Nanobody replacements against FliG

The target is a bacterial flagellar motor switch protein FliG C-terminal domain-containing protein.

Target sequence: MFQQLPILDFDEIEHIDDRLVMDAIAKSNNINITLALIDASTAIKTKIFKNMPRSRASIIREEMINKLKTYTPRGGELAQRYILELINKRIIEDL

Starting nanobody, numbered sequentially along the chain: QVQLQESGGGLVQPGGSLRLSCAASGLIKRILTMGWFRQAPGKEREFVAMIRRIVHRSDYADSVKGRFTISRDNGKNTVYLQMDSLKPEDTAVYYCAAALSYSKYGRTPEDYDSWGQGTQVTVSS

In silico complex, binder last:
């Protein structure tokens, strides 16, 4: 039977090691991170932004504003799931 | 596999404190969750507290919130249960448990793969 993944909820990212977040963010493009953060809590935005260079964070903050007119909750959910998949893959590889 | 050894149980007066320890050995890198359960005579084993390794969060049974604290010793794979403001209803055998695969909630005995032998805690005048 298929085992449950170590992290199932995007909000759990707040409580994991920065190393895991930084790895996933380095592997993610700016558009995906933008969509994942639009509906994210302040705590999650803070956690994600602290794990990238300040210049990249500035670009993404601007893109979050630019994408509001075309943003859908489904698009945000898929973007968040992609980031979770990267984190979970790294955790499983480290086991 | 994983072997668990509890220690720190004993006899204490109401209002007193005890600190339980649970040392893990064996395939310890695979432990994702550790928990404490307790069992009083004639009762089922009940959840007390748990701590997850990857997501740094702890959870507690309502009956012990604010009085008990679960913590983990970095690098030794030892988990502690600090029990303060002890009451007679805390009297039980306390069991340490470990989940070797991801456990979604960690609040039931079925969520855990390995168990210690138990340590007796008795709170009485």
């Amino acid at each position: 039977m298929f085992q449950q993944l170590p992290i199932l909820d995007f909000d759990e990212i707040e409580h994991i090691d920065d190393r895991l977040v930084m790895d996933a963010i380095a592997k993610s493009n700016n558009i995906n991170i933008t969509l994942a953060l639009i509906d994210a809590s302040t705590a999650i935005k803070t956690k994600i932004f602290k794990n990238m260079p300040r210049s990249r964070a500035s670009i993404i903050r601007e893109e979050m504003i630019n994408k509001l007119k075309t943003y859908t909750p489904r698009g945000g959910e898929l973007a968040q799931r992609y980031i979770l998949e990267l984190i979970n893959k790294r955790i499983i590889e480290d086991l | 596999q994983v072997q668990l050894q509890e220690s720190g149980g004993g006899l204490v007066q109401p209002g007193g404190s005890l600190r339980l320890s649970c040392a893990a050995s064996g395939l310890i890198k695979r432990i994702l969750t550790m928990g404490w359960f307790r069992q009083a005579p004639g009762k089922e084993r009940e959840f007390v507290a748990m701590i997850r390794r990857i997501v740094h969060r702890s959870d507690y049974a309502d009956s012990v919130k604010g009085r008990f604290t679960i913590s983990r010793d970095n690098g030794k794979n030892t988990v502690y249960l600090q029990m303060d403001s002890l009451k007679p209803e805390d009297t039980a055998v306390y069991y340490c448990a470990a989940a070797l695969s991801y456990s979604k909630y960690g609040r039931t005995p079925e969520d855990y793969d390995s168990w210690g032998q138990g340590t007796q805690v008795t709170v009485s005048s």

All structures and binding outcomes here are computed predictions, with no affinity measurements behind them.

Trial 1. With the starting nanobody as the running best, what do Y102G and K104V do in its CDR3? Result: The pair underperforms in silico and is dropped. Y102 lies against target Q4, L5 and P6, while K104 only grazes target L8. Glycine removes the ring and loosens the backbone, which may matter, but the variant cannot be placed reliably enough to show new contacts.

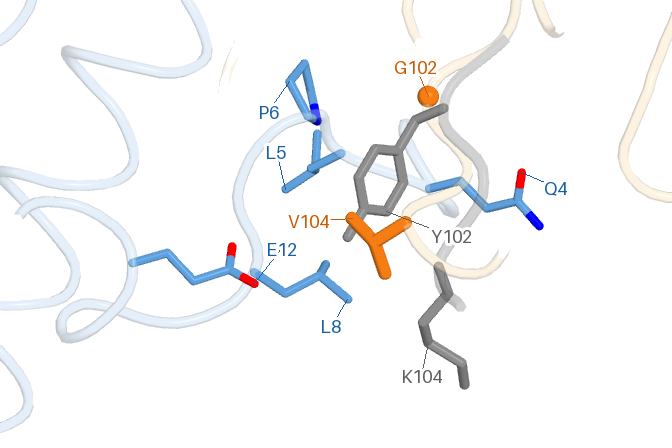
Y102G and K104V near target Q4, L5, P6 and L8, with old side chains gray, new ones orange and target residues blue. Only one of the repeated predictions is pictured each time, with dashes for its possible hydrogen bonds; the text follows the consensus of the predictions, so the two can differ.

Trial 2. How do V55L in CDR2 and Y102K in CDR3 fare? Result: Predicted affinity decreases, so neither is kept. V55 rests against target E12, and leucine needs more room there. Lysine exchanges the ring beside target L5 and P6 for a flexible, charged chain. The binding position becomes uncertain, and either replacement could be responsible.

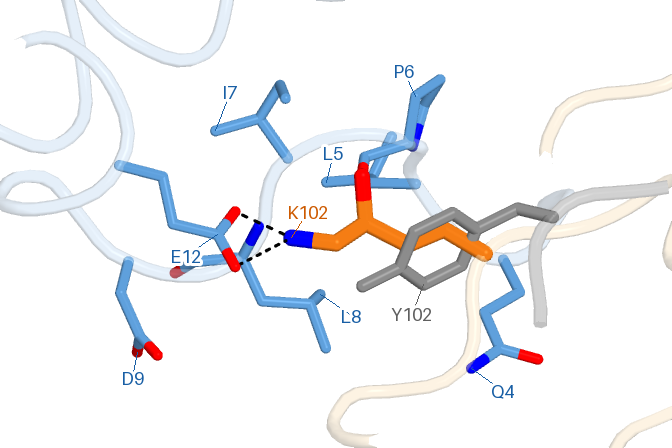
Y102K beside target residues Q4 through D9 and E12.

Trial 3. What about L32Y in CDR1 with H56R in CDR2? Result: The variant comes out behind in the prediction and is set aside. L32 hardly reaches target L95, but H56 pairs backbones with target H15, leans on I16 and hydrogen-bonds to D17. Arginine could complement D17 in charge, yet may be too long for this spot. No dependable complex emerges.

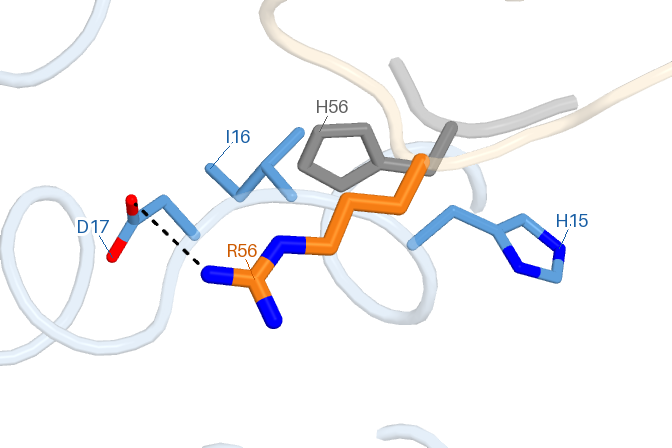
H56R with target H15, I16 and D17.

Trial 4. What is the effect of R53L and S58T in CDR2? Result: They are predicted to be deleterious and are discarded. R53 only brushes target L95, and S58 has no lasting contact. These marginal contacts do not explain why the docking becomes unreliable.

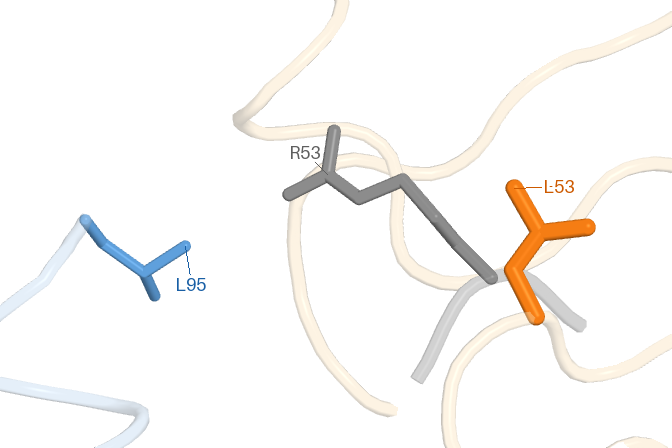
R53L near target L95.

Trial 5. How does V55T in CDR2 combine with S101K in CDR3? Result: The combination is predicted to impair binding, and the running best stands. Threonine keeps valine's shape but brings a hydroxyl to the contact with target E12. Lysine adds charge where S101 has no regular partner. With the pose in doubt, their effects cannot be separated.

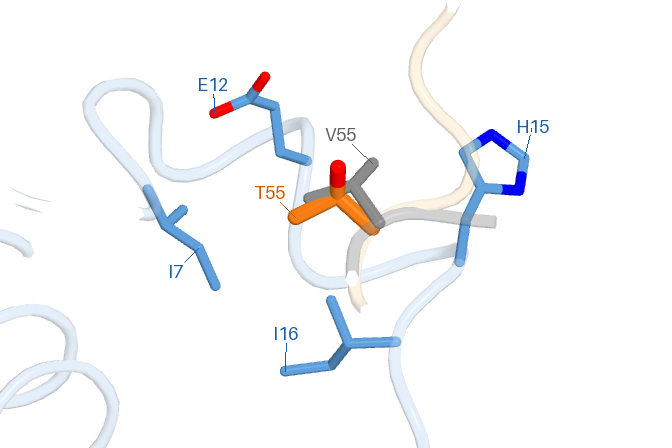
V55T among target I7, E12, H15 and I16.

Trial 6. What follows from K29L in CDR1 and Y102V in CDR3? Result: Predicted affinity decreases, and both are left behind. K29 scarcely meets target L95. Valine is hydrophobic but short, so it may cover less of target Q4, L5 and P6 than tyrosine does. The model settles on no clear arrangement.

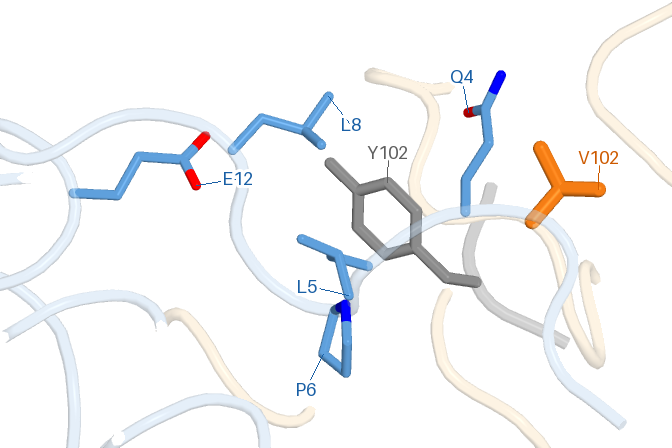
Y102V facing target Q4, L5, P6, L8 and E12.

Trial 7. What happens with the CDR2 neighbors H56W and R57T? Result: This variant underperforms in silico and goes no further. Tryptophan is much bulkier than the histidine that hydrogen-bonds to target D17, and threonine lacks the reach of R57, which lies along target H15. Either could disturb this patch, and the variant's placement is unresolved.

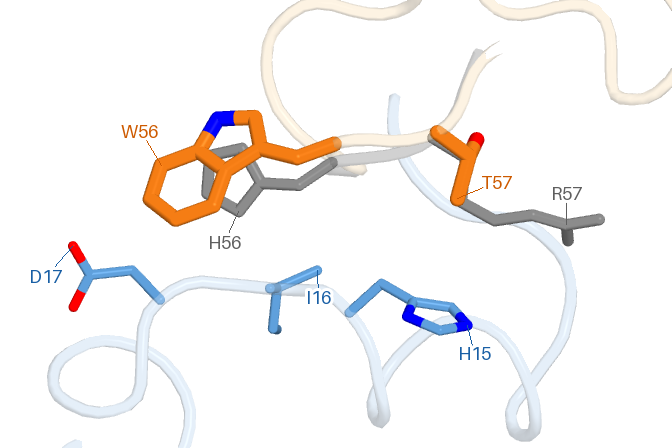
H56W and R57T beside target H15, I16 and D17.

Trial 8. How does CDR2 respond to R52S and R57L? Result: The pair comes out behind in the prediction and is not retained. Serine cannot reproduce the salt bridge from R52 to target E12, and leucine shortens the side chain against target H15. Removing positive charge near a glutamate is a plausible cost, though no trustworthy pose confirms it.

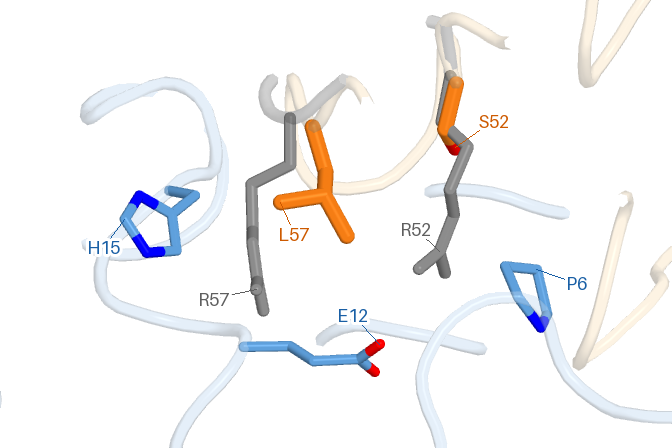
R52S and R57L, overlaid on the earlier design's pose, with target P6, E12 and H15.

Trial 9. Where do K29Q in CDR1 and Y102L in CDR3 lead? Result: They are predicted to impair binding and are dropped. Glutamine removes a charge at the fringe, by target L95. Leucine offers target L5 and P6 a nonpolar surface, but the complex is poorly defined. Hydrophobicity at binder position 102 apparently does not suffice in this pairing.

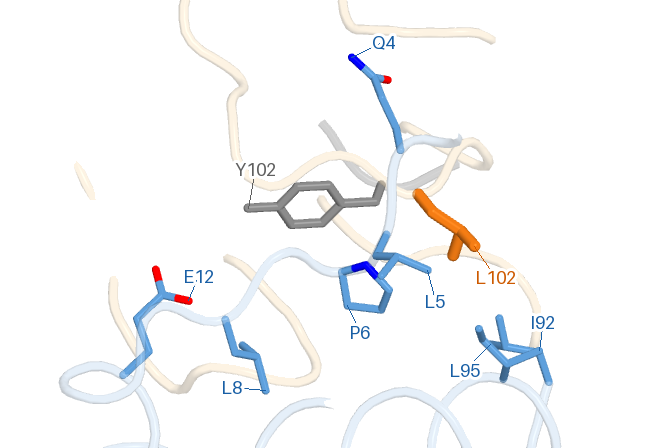
Y102L with target Q4, L5, P6, L8, E12, I92 and L95.

Trial 10. What do R57M in CDR2 and S101G in CDR3 change? Result: Predicted affinity decreases, leaving the running best as it is. Methionine keeps a long chain for target H15 but has no charge, while glycine adds flexibility at a position without a stable contact. Either might account for the uncertain docking.

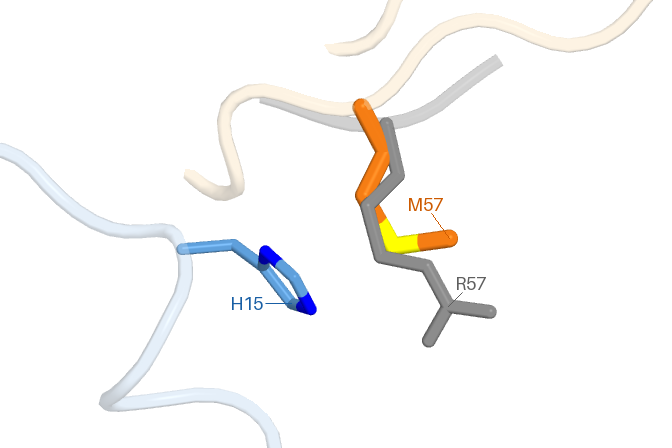
R57M next to target H15.

Trial 11. How about V55I in CDR2 with S101E in CDR3? Result: Together they are predicted to be deleterious, and neither is kept. Isoleucine adds just one carbon to the valine against target E12, while glutamate brings negative charge toward an already acidic stretch of the target. Crowding or repulsion could be involved, but no credible pose distinguishes them.

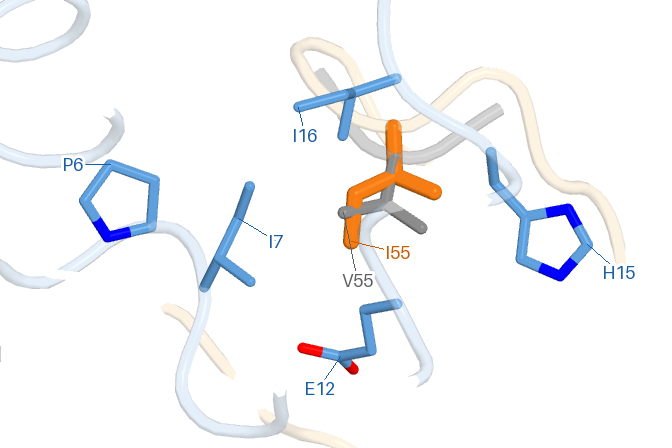
V55I among target P6, I7, E12, H15 and I16.

Trial 12. What comes of R52Y with R57L in CDR2? Result: The variant underperforms in silico and is discarded, again without a well-defined complex. Tyrosine can donate a hydrogen bond but cannot form the salt bridge to target E12. Since trial 8 also includes R57L beside target H15, neither trial isolates binder position 52.

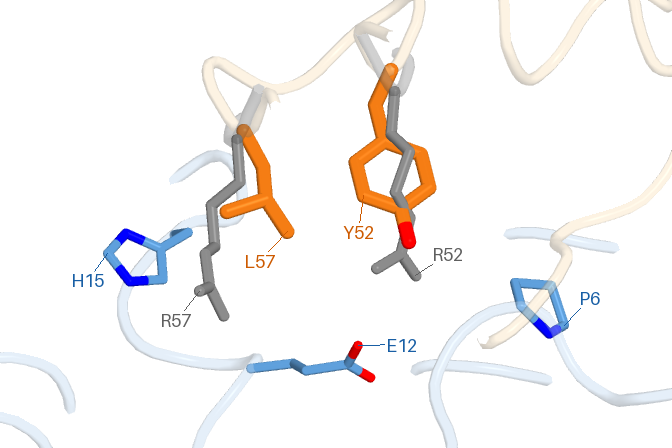
R52Y and R57L, superimposed on the earlier design's pose, with target P6, E12 and H15.

Trial 13. What is the effect of I54F in CDR2 and K104R in CDR3? Result: The pair outperforms the running best in silico and is carried forward. I54 touches target I7 and I91, whereas F54 reaches P6, I91 and L95, a nonpolar patch suited to a broad ring. R104, like the lysine, only skims target L8. Binder R52 gains a hydrogen bond to the target P6 backbone, and the binder L100 backbone gains one to Q4. The contacts suggest phenylalanine contributes more, but it is not tested alone.

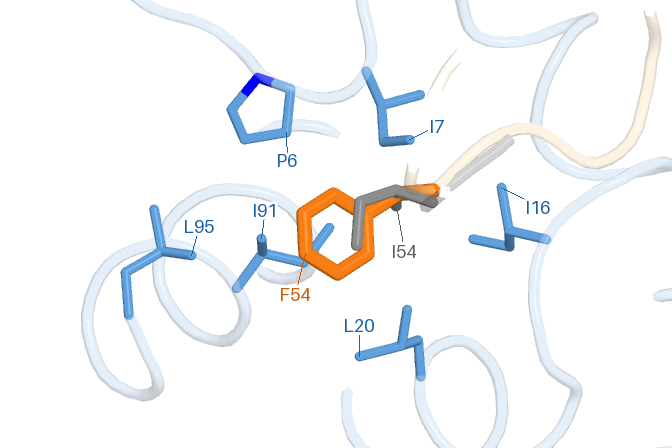
I54F among target P6, I7, I16, L20, I91 and L95.

Trial 14. How do H56Y and R57Y fare in CDR2? Result: Predicted affinity decreases sharply, so both are dropped. In the running best, H56 nestles against target H15 and I16 and hydrogen-bonds to D17 and the H15 backbone, while R57 lies on H15 and forms a salt bridge with E12. The tyrosines give up that charge pairing and may crowd the patch. The variant has no convincing placement.

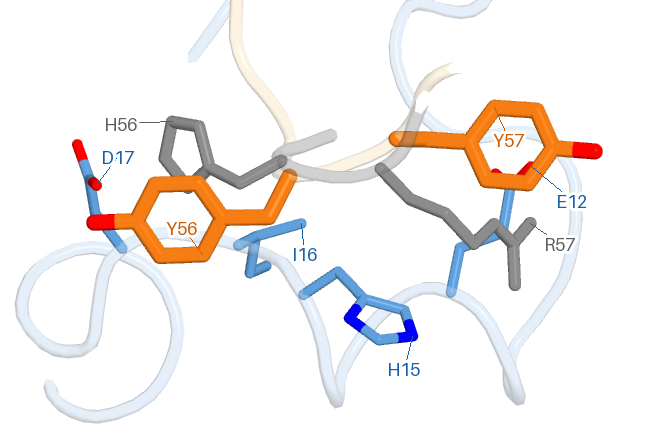
H56Y and R57Y, laid over the earlier design's pose, with target E12, H15, I16 and D17.

Trial 15. What do S101L and Y102R do in CDR3? Result: They are predicted to improve binding and join the running best. L101 sits against target Q4, which serine only grazes. R102 gives up the tyrosine's contacts with target L5, P6 and L8 and just brushes Q4. Leucine's added surface may outweigh that loss, though the contacts do not fully explain the gain. Evidently this design can do without a ring at position 102.

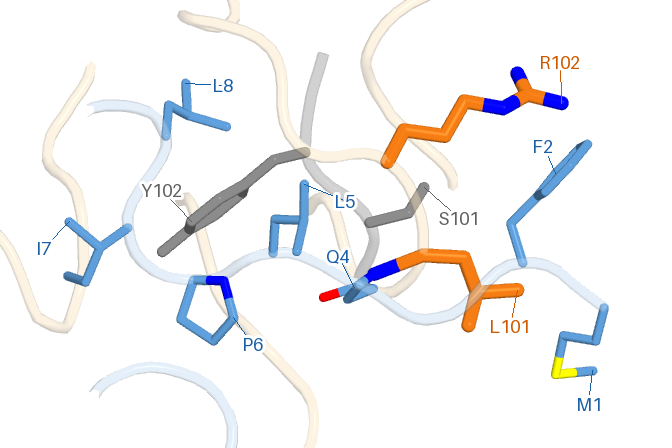
S101L and Y102R along target M1, F2 and Q4 through L8.

Trial 16. What happens with R53Q in CDR2 and A99K in CDR3? Result: The variant comes out behind in the prediction and is not kept. Q53 loses the faint contact of arginine with target L95, and K99 makes only a glancing one with Q4. Binder S103 gains a backbone hydrogen bond with target Q4 but leaves L8, and binder Y105 loses its hydrogen bond to D9. CDR3 seems to shift, but these exchanges do not clearly explain the decline.

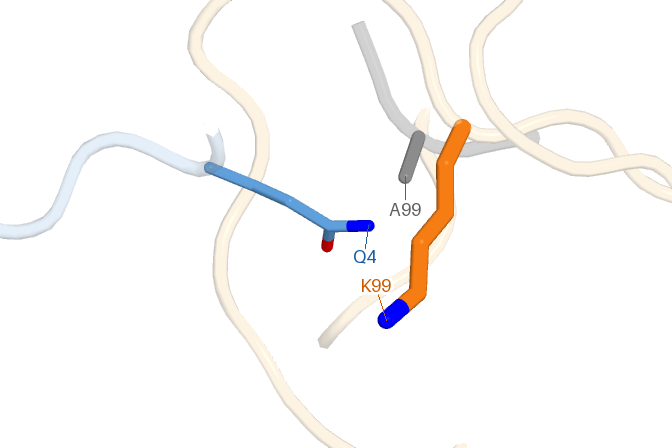
A99K near target Q4.

Trial 17. What follows from R102Y and T108S in CDR3? Result: Predicted affinity increases greatly, and both are kept. Where R102 merely brushes target Q4, Y102 pairs backbones with it and lies against L5 and I92. Binder L32 and L101 now meet target L5, and binder T33 hydrogen-bonds to Q4. As in trial 16, the S103 contact with target L8 and the Y105 bond to D9 disappear, so those seem dispensable. Position 108 has no persistent contact before or after. The restored ring is the likelier contributor, although an indirect effect of T108S remains possible.

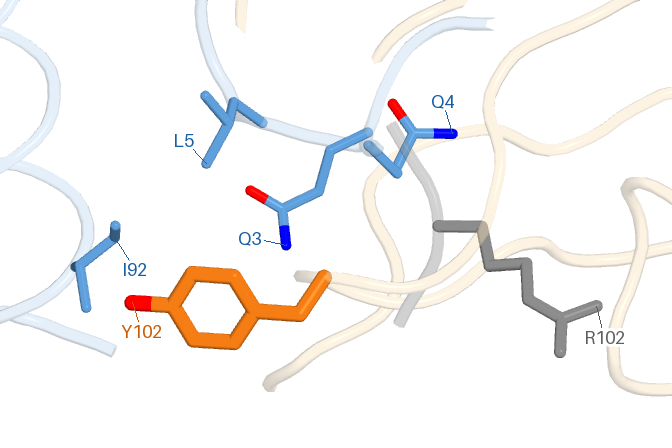
R102Y with target Q3, Q4, L5 and I92, the old binder overlaid on the new pose.

The best design overall comes from trial 17 and carries I54F, S101L, K104R and T108S. It far outperforms the start in silico, with a confidently modelled interface.

Final sequence: QVQLQESGGGLVQPGGSLRLSCAASGLIKRILTMGWFRQAPGKEREFVAMIRRFVHRSDYADSVKGRFTISRDNGKNTVYLQMDSLKPEDTAVYYCAAALLYSRYGRSPEDYDSWGQGTQVTVSS

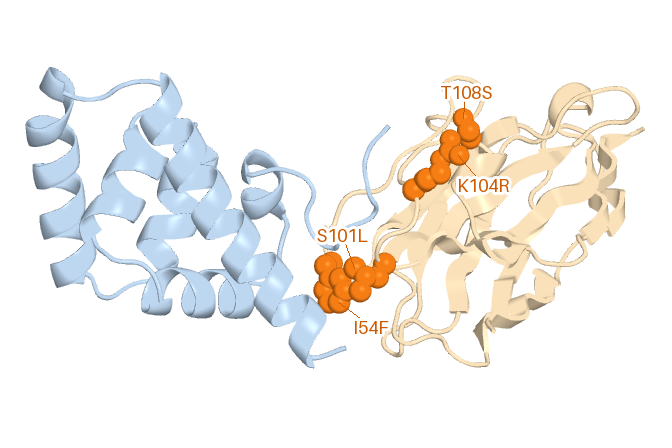
The final complex, with the target pale blue, the binder pale orange and side chains that differ from the start as orange spheres.

What does this target want from a binder? The predictions favor nonpolar side chains on its N-terminal loop and the nearby I91, I92 and L95. Binder F54 covers target P6, I91 and L95, while L101 and Y102 cover L5 and I92, and L32 adds contact with Q4 through P6. The binder's CDR3 backbone pairs with target Q4 through Y102 and S103, and with F2 through Y105, whose side chain is also aromatic. A hydroxyl side chain at binder T33 suits target Q4.

Around target E12 through D17, the predictions favor the original CDR2 chemistry: positive R52 and R57 for salt bridges to E12, compact V55 against it, and H56 to hydrogen-bond with D17 and the H15 backbone. They disfavor removing those arginines, enlarging position 56, or swapping V55 or R53, and they disfavor glycine or charge at 101 and glycine, lysine, valine or leucine at 102. Because every replacement is tested with a partner, these preferences are inferences from combinations.